# Antibody substitutions against a Flavobacteriaceae helix-turn-helix protein

The target is a helix-turn-helix protein from Flavobacteriaceae, or possibly one domain of it. Its binding site spans helical surfaces and loops, including an acidic C-terminal tail.

Target sequence: MKTDSIILLKLIGRRIKELREQKNLSQLQLANEVDLSKTHLGRIERAESNVTVESLTRIANYFEVRITYFFESEE

The binder is an antibody Fv, numbered sequentially along each chain.

Starting design: VH: EVQLVESGGGLIQPGGSLRLSCAASGLIVEENDMSWVRQAPGKGLEWVSVLIDSERTKYAGSVKGRFTISRDNSKNTLYLQMNSLRAEDTAVYYCARERYYGYMDVWGQGTTVTVSS VL: DIQMTQSPSSLSASVGDRVTITCRASQSIKKWLNWYQQKPGKAPKLLIYAASKLRSGVPSRFSGSGSGTDFTLTISSLQPEDFATYYCQQGIITKPLTFGPGTKVDIK

In silico complex, binder last:
Amino acid sequence: MKTDSIILLKLIGRRIKELREQKNLSQLQLANEVDLSKTHLGRIERAESNVTVESLTRIANYFEVRITYFFESEE
Amino acid sequence: EVQLVESGGGLIQPGGSLRLSCAASGLIVEENDMSWVRQAPGKGLEWVSVLIDSERTKYAGSVKGRFTISRDNSKNTLYLQMNSLRAEDTAVYYCARERYYGYMDVWGQGTTVTVSS
Amino acid sequence: DIQMTQSPSSLSASVGDRVTITCRASQSIKKWLNWYQQKPGKAPKLLIYAASKLRSGVPSRFSGSGSGTDFTLTISSLQPEDFATYYCQQGIITKPLTFGPGTKVDIK
């Protein structure tokens, strides 16, 4: 196995949660800022559903980070 | 091998302007978050600015409005335009690559800026 | 801005000593704390990121711990090449990054 999609979804969800916590935002607050439902954002953070490139783009733009931030493994 | 090489430092009077360059090899400036960090003589490190993709920049409060970070992708070079220089801007200026935990894993050797009459 | 403090500002130690340096943030930065080593006339080198993760190639005698506002860098057995100044740095990328004032480690 080269990369399992669940491993990638877990990384993405963790990176979104980390950025949200850096700004002291609730899931509801972030969801409102990036035009997602709270339920959908929660599932994305917990890797319980897929995430679109469009949703990731909105999140990256809100936090002013490169979209690649969500895919970069630790060193 | 990844290398960052700063240049453009020198002696300048207060109120003057200076542009620093950071030439990169082994990494592509356009593809990385690139930062400037400075260190006044005998003092600690102070983060100055970061350039994040083509249009996003962040600045320390001490330099906001006076310094501008930019790049030239065809030359793979990062710049720091410093205007309205003050004595407290005297420092060694390093360029660095900034990563997603806010750390800087690649640094240049630094270039020295001295602001005095 | 998030202010960072370090303790002690300097220390003297012998080769083989266990050295402990502390860093405190003015507000919680959770695990987003990085450590650098700087020798005179040289650029800083990253040692540790995310409070406790050792950069590839950094000797295992270096370790980091802490979360929230209080963090520690430990050198388990000081070596001659470890005499340097050490900086902590908060990594909250949604805010301006800031460094601690540094801790100088000198030969006793």
């Amino acid at each position: 196995m080269k990369t399992d999609s669940i491993i990638l979804l877990k990384l993405i969800g963790r990176r979104i949660k980390e950025l949200r916590e850096q700004k002291n935002l609730s899931q509801l607050q972030l969801a409102n800022e990036v035009d997602l439902s709270k339920t959908h954002l929660g599932r994305i953070e917990r890797a319980e559903s897929n995430v679109t490139v469009e949703s990731l783009t909105r999140i990256a733009n809100y936090f002013e980070v490169r979209i690649t931030y969500f895919f970069e493994s630790e060193e | 091998e990844v290398q960052l090489v700063e240049s453009g430092g020198g002696l300048i009077q207060p109120g003057g302007s200076l542009r620093l360059s950071c030439a990169a090899s082994g990494l592509i400036v356009e593809e990385n978050d690139m930062s400037w960090v400075r260190q006044a003589p005998g003092k600690g490190l102070e983060w100055v600015s970061v350039l994040i993709d083509s249009e996003r920049t962040k600045y320390a409060g001490s330099v906001k409005g006076r310094f501008t970070i930019s790049r030239d992708n065809s030359k793979n070079t990062l710049y720091l335009q410093m205007n309205s220089l003050r004595a407290e801007d005297t420092a060694v200026y390093y360029c660095a690559r900034e990563r997603y935990y806010g750390y800087m894993d690649v640094w240049g050797q630094g270039t020295t800026v001295t602001v005095s009459s | 801005d998030i202010q960072m403090t370090q303790s002690p500002s300097s220390l003297s130690a012998s080769v083989g000593d266990r050295v402990t340096i502390t860093c405190r943030a003015s507000q919680s930065i959770k695990k987003w704390l990085n450590w650098y080593q700087q020798k005179p006339g040289k650029a800083p080198k990253l040692l540790i990121y995310a409070a406790s993760k050792l950069r590839s190639g950094v000797p295992s005698r270096f370790s980091g711990s802490g979360s929230g506002t209080d963090f520690t860098l430990t050198i388990s057995s000081l070596q001659p090449e470890d005499f340097a100044t050490y900086y902590c740095q908060q990594g909250i990328i949604t805010k301006p990054l800031t460094f601690g004032p540094g801790t100088k480690v000198d030969i006793k």

All structures here are computed, as is every verdict on whether a substitution strengthens, weakens or maintains binding; nothing is measured. Each round alters the baseline, the best design up to that point.

## Round 1: heavy-chain p.Tyr101Trp

Tyr101, in CDR-H3, hydrogen-bonds to target Arg14 and Glu74 and rests against Glu74. What does a larger ring do here?

Result: Predicted affinity is lower, and the baseline stays. The variant cannot be placed reliably, but losing the hydroxyl and adding bulk may both be costly.

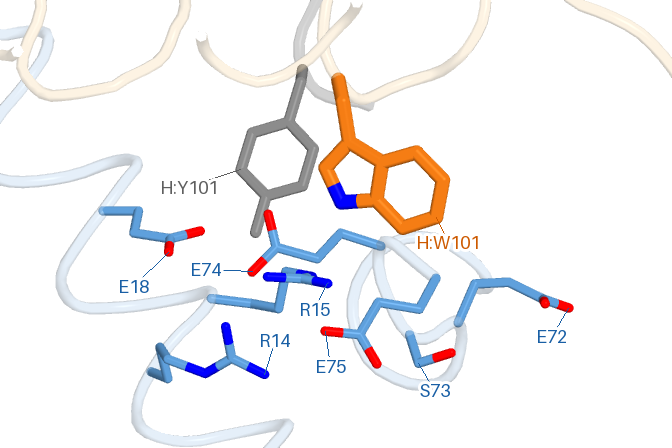
Heavy-chain p.Tyr101Trp near target Arg14, Glu18 and Glu74, with the old side chain gray, the new one orange and target residues blue. Each close-up shows one of several predicted models, with close polar atoms joined by dashes; the text follows the consensus of the predictions, so the two can differ.

## Round 2: heavy-chain p.Tyr101Lys

The same tyrosine bonds to both basic Arg14 and acidic Glu74 on the target. How does a positive charge fare?

Result: Lysine also lowers predicted affinity and is dropped. Its pose is uncertain too; together, these rounds suggest a preference for tyrosine's particular shape and hydroxyl.

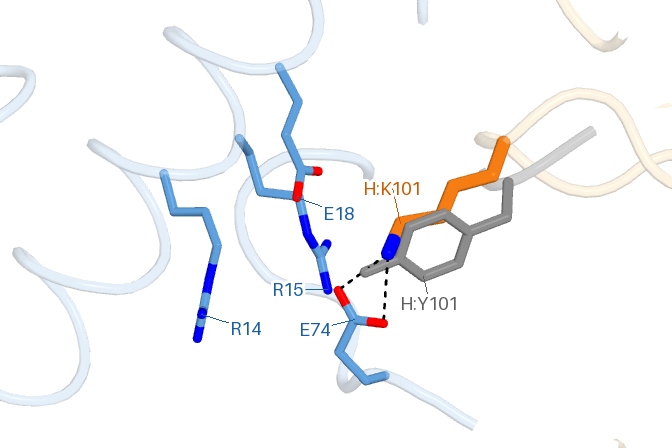
Heavy-chain p.Tyr101Lys with target Arg14, Arg15, Glu18 and Glu74.

## Round 3: heavy-chain p.Arg99Glu

Arg99, in CDR-H3, only grazes target Glu72. What follows from reversing its charge?

Result: Predicted affinity is much lower, so arginine stays. No dependable pose emerges, though repulsion from the acidic tail is plausible.

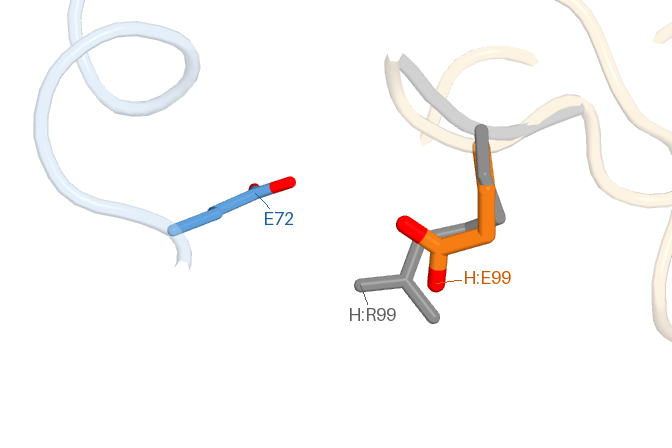
Heavy-chain p.Arg99Glu, overlaid on the baseline pose, with target Glu72.

## Round 4: heavy-chain p.Arg99Tyr

How does an uncharged ring compare with Arg99 and its light contact with target Glu72?

Result: It too is set aside, with far lower predicted affinity and an unresolved pose. Repulsion cannot explain both variants, so arginine itself probably contributes, through charge or by shaping the loop.

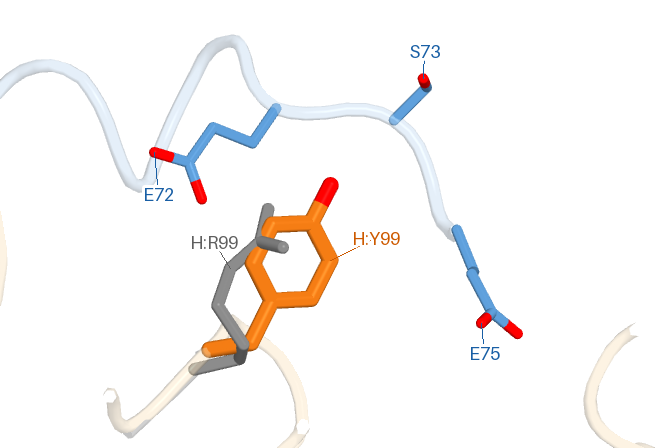
Heavy-chain p.Arg99Tyr, overlaid on the baseline pose, with target Glu72, Ser73 and Glu75.

## Round 5: light-chain p.Lys31Asp

Lys31, in CDR-L1, forms a salt bridge with target Glu18 but lies near the similarly charged Arg14. What happens with an acid here?

Result: Predicted affinity is essentially unchanged, and lysine remains. Asp31 has no consistent target contact, and heavy-chain Tyr101 loses its bond to Arg14. Removing a repulsion may offset the lost attractions.

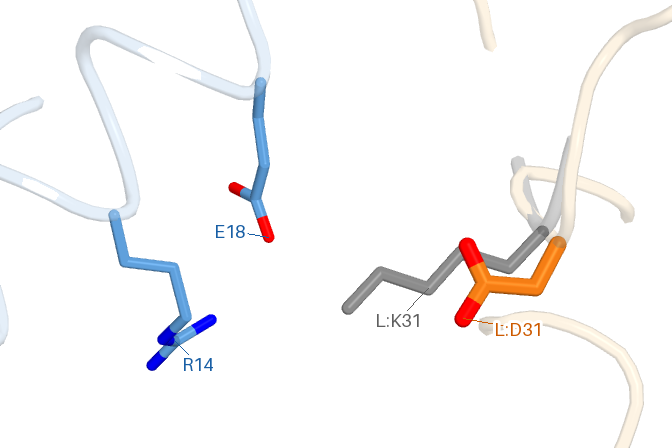
Light-chain p.Lys31Asp with target Arg14 and Glu18.

## Round 6: heavy-chain p.Val29Asp

Val29, in CDR-H1, makes only marginal contact with target Arg66. What does aspartate do in its place?

Result: A large fall in predicted affinity leaves the baseline standing. There is no trustworthy pose. Valine may support the loop from within, positioning the backbones of heavy-chain Glu30 and Asn32 to bond with Arg66.

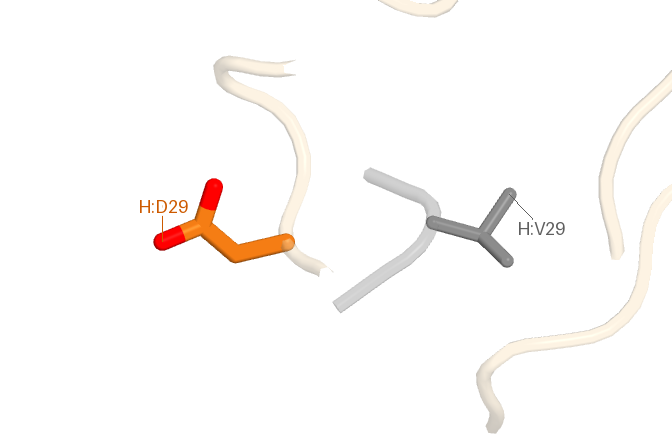
Heavy-chain p.Val29Asp, overlaid on the baseline pose, with no target residue near enough to draw.

## Round 7: light-chain p.Lys30Asn

Lys30, in CDR-L1, lies against target Glu21. How does a shorter, neutral side chain compare?

Result: The two are about level in predicted affinity, so lysine stays. Asn30 just brushes Glu21, while heavy-chain Tyr101 gains a hydrogen bond to target Glu18 and light-chain Lys31 no longer sits near target Arg14. These shifts may compensate for the reduced contact.

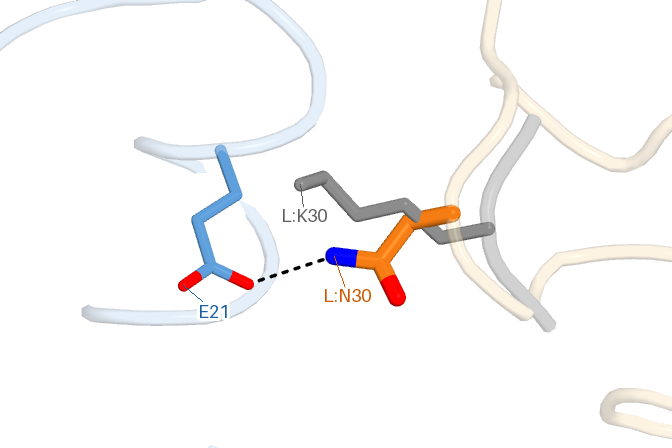
Light-chain p.Lys30Asn with target Glu21.

## Round 8: light-chain p.Ile92Ser

Ile92, in CDR-L3, presses against target Gln22. What is the effect of a small polar residue?

Result: Predicted affinity is lower, and isoleucine is kept. The pose is uncertain, but serine probably offers too little surface to cover Gln22.

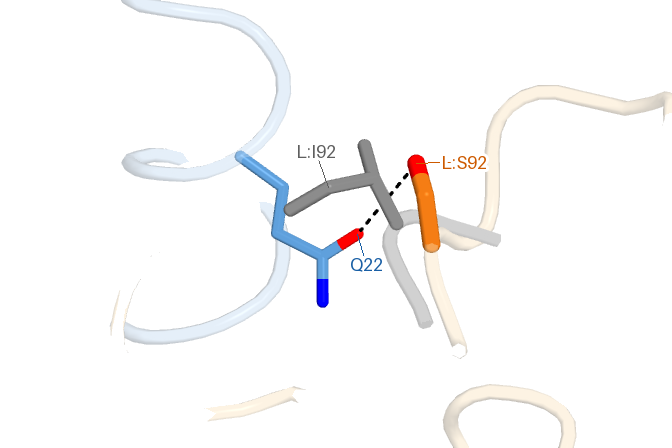
Light-chain p.Ile92Ser with target Gln22.

## Round 9: light-chain p.Thr94Phe

Thr94, also in CDR-L3, touches target Lys23. What does an aromatic side chain change?

Result: Predicted affinity is higher, and Phe94 enters the baseline. Its ring meets target Leu19, Gln22, Lys23 and Phe63, likely burying a hydrophobic patch beyond threonine's reach. Light-chain Ile93 gives up its contact with Leu19, while heavy-chain Tyr101 bonds to target Glu18 and light-chain Lys30 to the backbone of target Glu21.

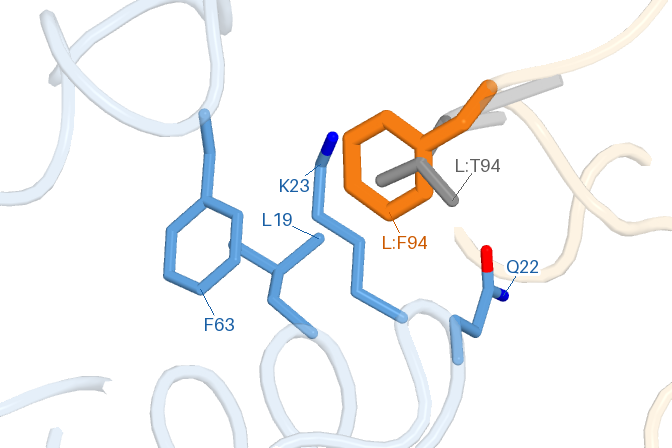
Light-chain p.Thr94Phe with target Leu19, Gln22, Lys23 and Phe63.

## Round 10: light-chain p.Ser56Asn

Ser56, in CDR-L2, hydrogen-bonds through its backbone to target Glu75. Does a longer polar side chain matter?

Result: Predicted affinity holds steady, and serine stays. Asn56 leans on Glu75, while contacts lapse between light-chain Tyr49 and Glu75 and between heavy-chain Tyr100 and target Ser73. The tail may be flexible enough to trade contacts cheaply.

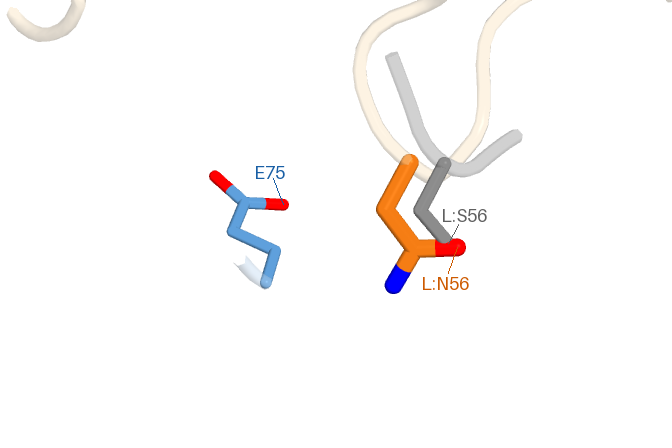
Light-chain p.Ser56Asn with target Glu75.

## Round 11: heavy-chain p.Tyr100Leu

Tyr100, in CDR-H3, contacts target Arg15, Tyr69, Glu72, Ser73 and Glu74, hydrogen-bonding to Arg15 and the Glu74 backbone. How does leucine compare?

Result: Leucine gives higher predicted affinity and is carried forward. Leu100 nestles against Tyr69 alone, and heavy-chain Asp33 now touches Tyr69 too. The thinner set of contacts does not explain the gain; perhaps a smaller residue lets the loop settle better.

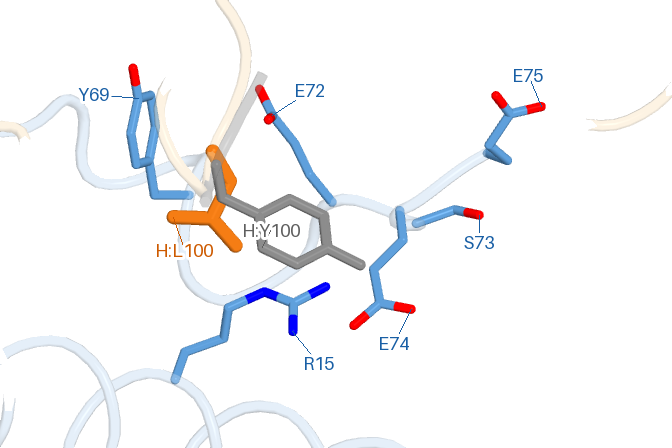
Heavy-chain p.Tyr100Leu with target Arg15, Tyr69 and the tail from Glu72 to Glu75.

## Round 12: light-chain p.Phe94Trp

Phe94 covers target Leu19, Gln22, Lys23 and Phe63. What happens when its ring is enlarged?

Result: Predicted affinity is lower, so phenylalanine remains. Trp94 still touches Gln22 and Lys23 and bonds to the Gln22 backbone, but leaves Leu19 and Phe63. That hydrophobic contact appears to be worth more than the new bond.

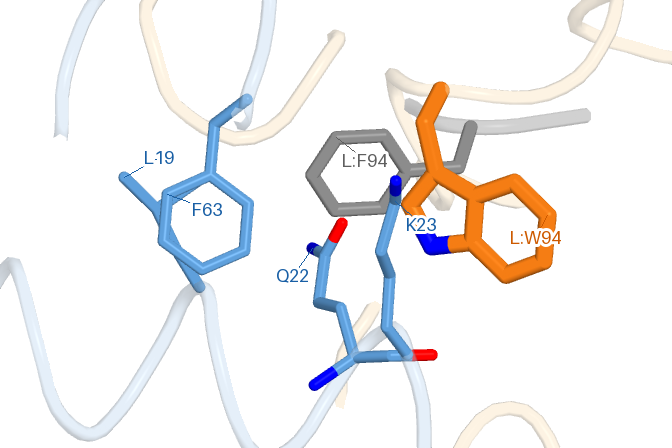
Light-chain p.Phe94Trp with target Leu19, Gln22, Lys23 and Phe63.

## Round 13: heavy-chain p.Ile52Tyr

Ile52, in CDR-H2, makes a hydrogen bond from its backbone to target Arg66. How does tyrosine fare here?

Result: Predicted affinity is far lower, and the substitution is discarded. No reliable pose is available, but the ring may crowd the binder residues surrounding Arg66.

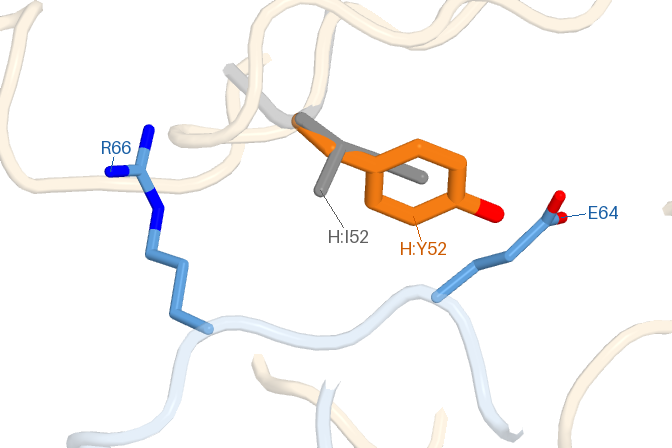
Heavy-chain p.Ile52Tyr, overlaid on the baseline pose, with target Glu64 and Arg66.

## Round 14: heavy-chain p.Tyr103Lys

Tyr103, in CDR-H3, skims target Glu74 and Glu75. What does lysine do in this spot?

Result: With higher predicted affinity, Lys103 joins the baseline. It hydrogen-bonds to the Glu74 backbone, and its charge probably suits the acidic tail. Heavy-chain Leu100 gains contact with Glu74, and Tyr101 with target Gln22. Some interactions disappear, including the salt bridge from light-chain Lys31 to target Glu18.

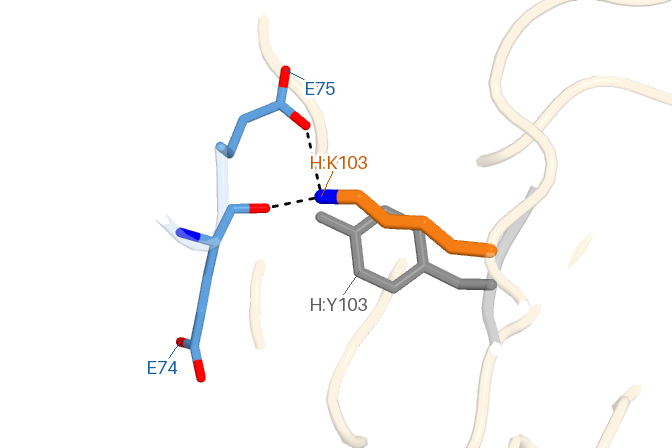
Heavy-chain p.Tyr103Lys with target Glu74 and Glu75.

## Round 15: light-chain p.Ile92Tyr

Ile92 still rests on target Gln22. How does an aromatic ring compare?

Result: Predicted affinity is about the same, and isoleucine stays. Tyr92 also lies against Gln22. Given the serine result, this position seems to need bulk more than a particular shape.

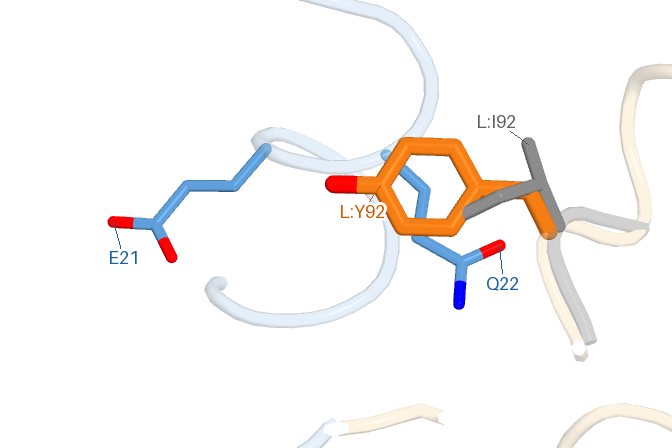
Light-chain p.Ile92Tyr with target Glu21 and Gln22.

## Round 16: light-chain p.Ile93Leu

Ile93, in CDR-L3, touches target Tyr69 and bonds through its backbone to target Gln22. What does moving the side chain's branch point do?

Result: Predicted affinity is much lower, so isoleucine is retained. Leu93 keeps both contacts, which therefore cannot explain the drop. However, heavy-chain Tyr101 loses contact with target Leu19 and Gln22, and light-chain Gly91 loses its backbone bond to Gln22. Heavy-chain Arg99 gains contacts with the tail, apparently too little to compensate. Isoleucine's shape may keep the neighboring loops aligned.

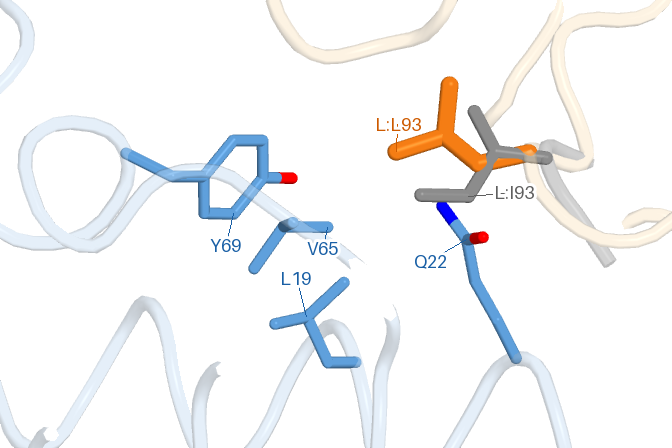
Light-chain p.Ile93Leu with target Leu19, Gln22, Val65 and Tyr69.

## The resulting design

The best design combines light-chain p.Thr94Phe with heavy-chain p.Tyr100Leu and p.Tyr103Lys. Its predicted affinity is far higher than the starting design's, and its interface is modelled with confidence.

Final design: VH: EVQLVESGGGLIQPGGSLRLSCAASGLIVEENDMSWVRQAPGKGLEWVSVLIDSERTKYAGSVKGRFTISRDNSKNTLYLQMNSLRAEDTAVYYCARERLYGKMDVWGQGTTVTVSS VL: DIQMTQSPSSLSASVGDRVTITCRASQSIKKWLNWYQQKPGKAPKLLIYAASKLRSGVPSRFSGSGSGTDFTLTISSLQPEDFATYYCQQGIIFKPLTFGPGTKVDIK

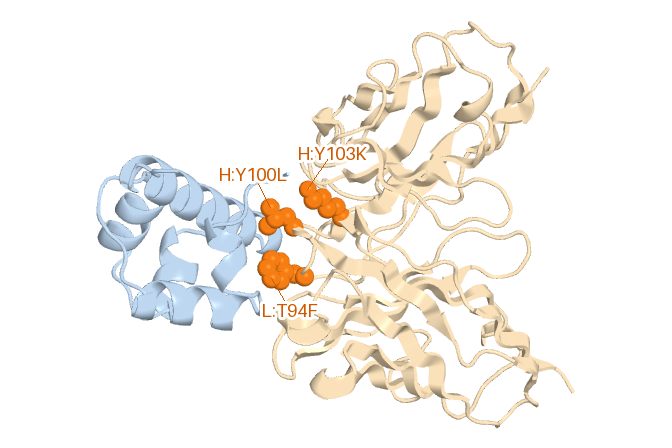
The final complex, with the target pale blue, the binder pale orange and the substituted side chains as orange spheres.

## What this target wants

On the helical surface, the predictions favor close packing. Light-chain Phe94 covers target Leu19 and Phe63 more effectively than threonine or tryptophan. Target Gln22 is met by light-chain Trp32, a bulky residue at 92, and backbone bonds from Gly91 and Ile93. Target Tyr69 is met by light-chain Ile93 and heavy-chain Leu100 and Tyr101, the last also bonding to target Glu18.

Near the acidic tail, the predictions favor positive side chains: heavy-chain Arg99 pairs with target Glu72, and Lys103 bonds to the backbone of target Glu74. Target Arg66 is held by heavy-chain Asp33 and the CDR-H1 backbone. Light-chain positions 30, 31 and 56 tolerate the substitutions tried.

The predictions argue against replacing heavy-chain Arg99 or Tyr101, adding an acid at heavy-chain 29 or a large ring at 52, shrinking light-chain Ile92 to serine, or exchanging light-chain Ile93 even for leucine.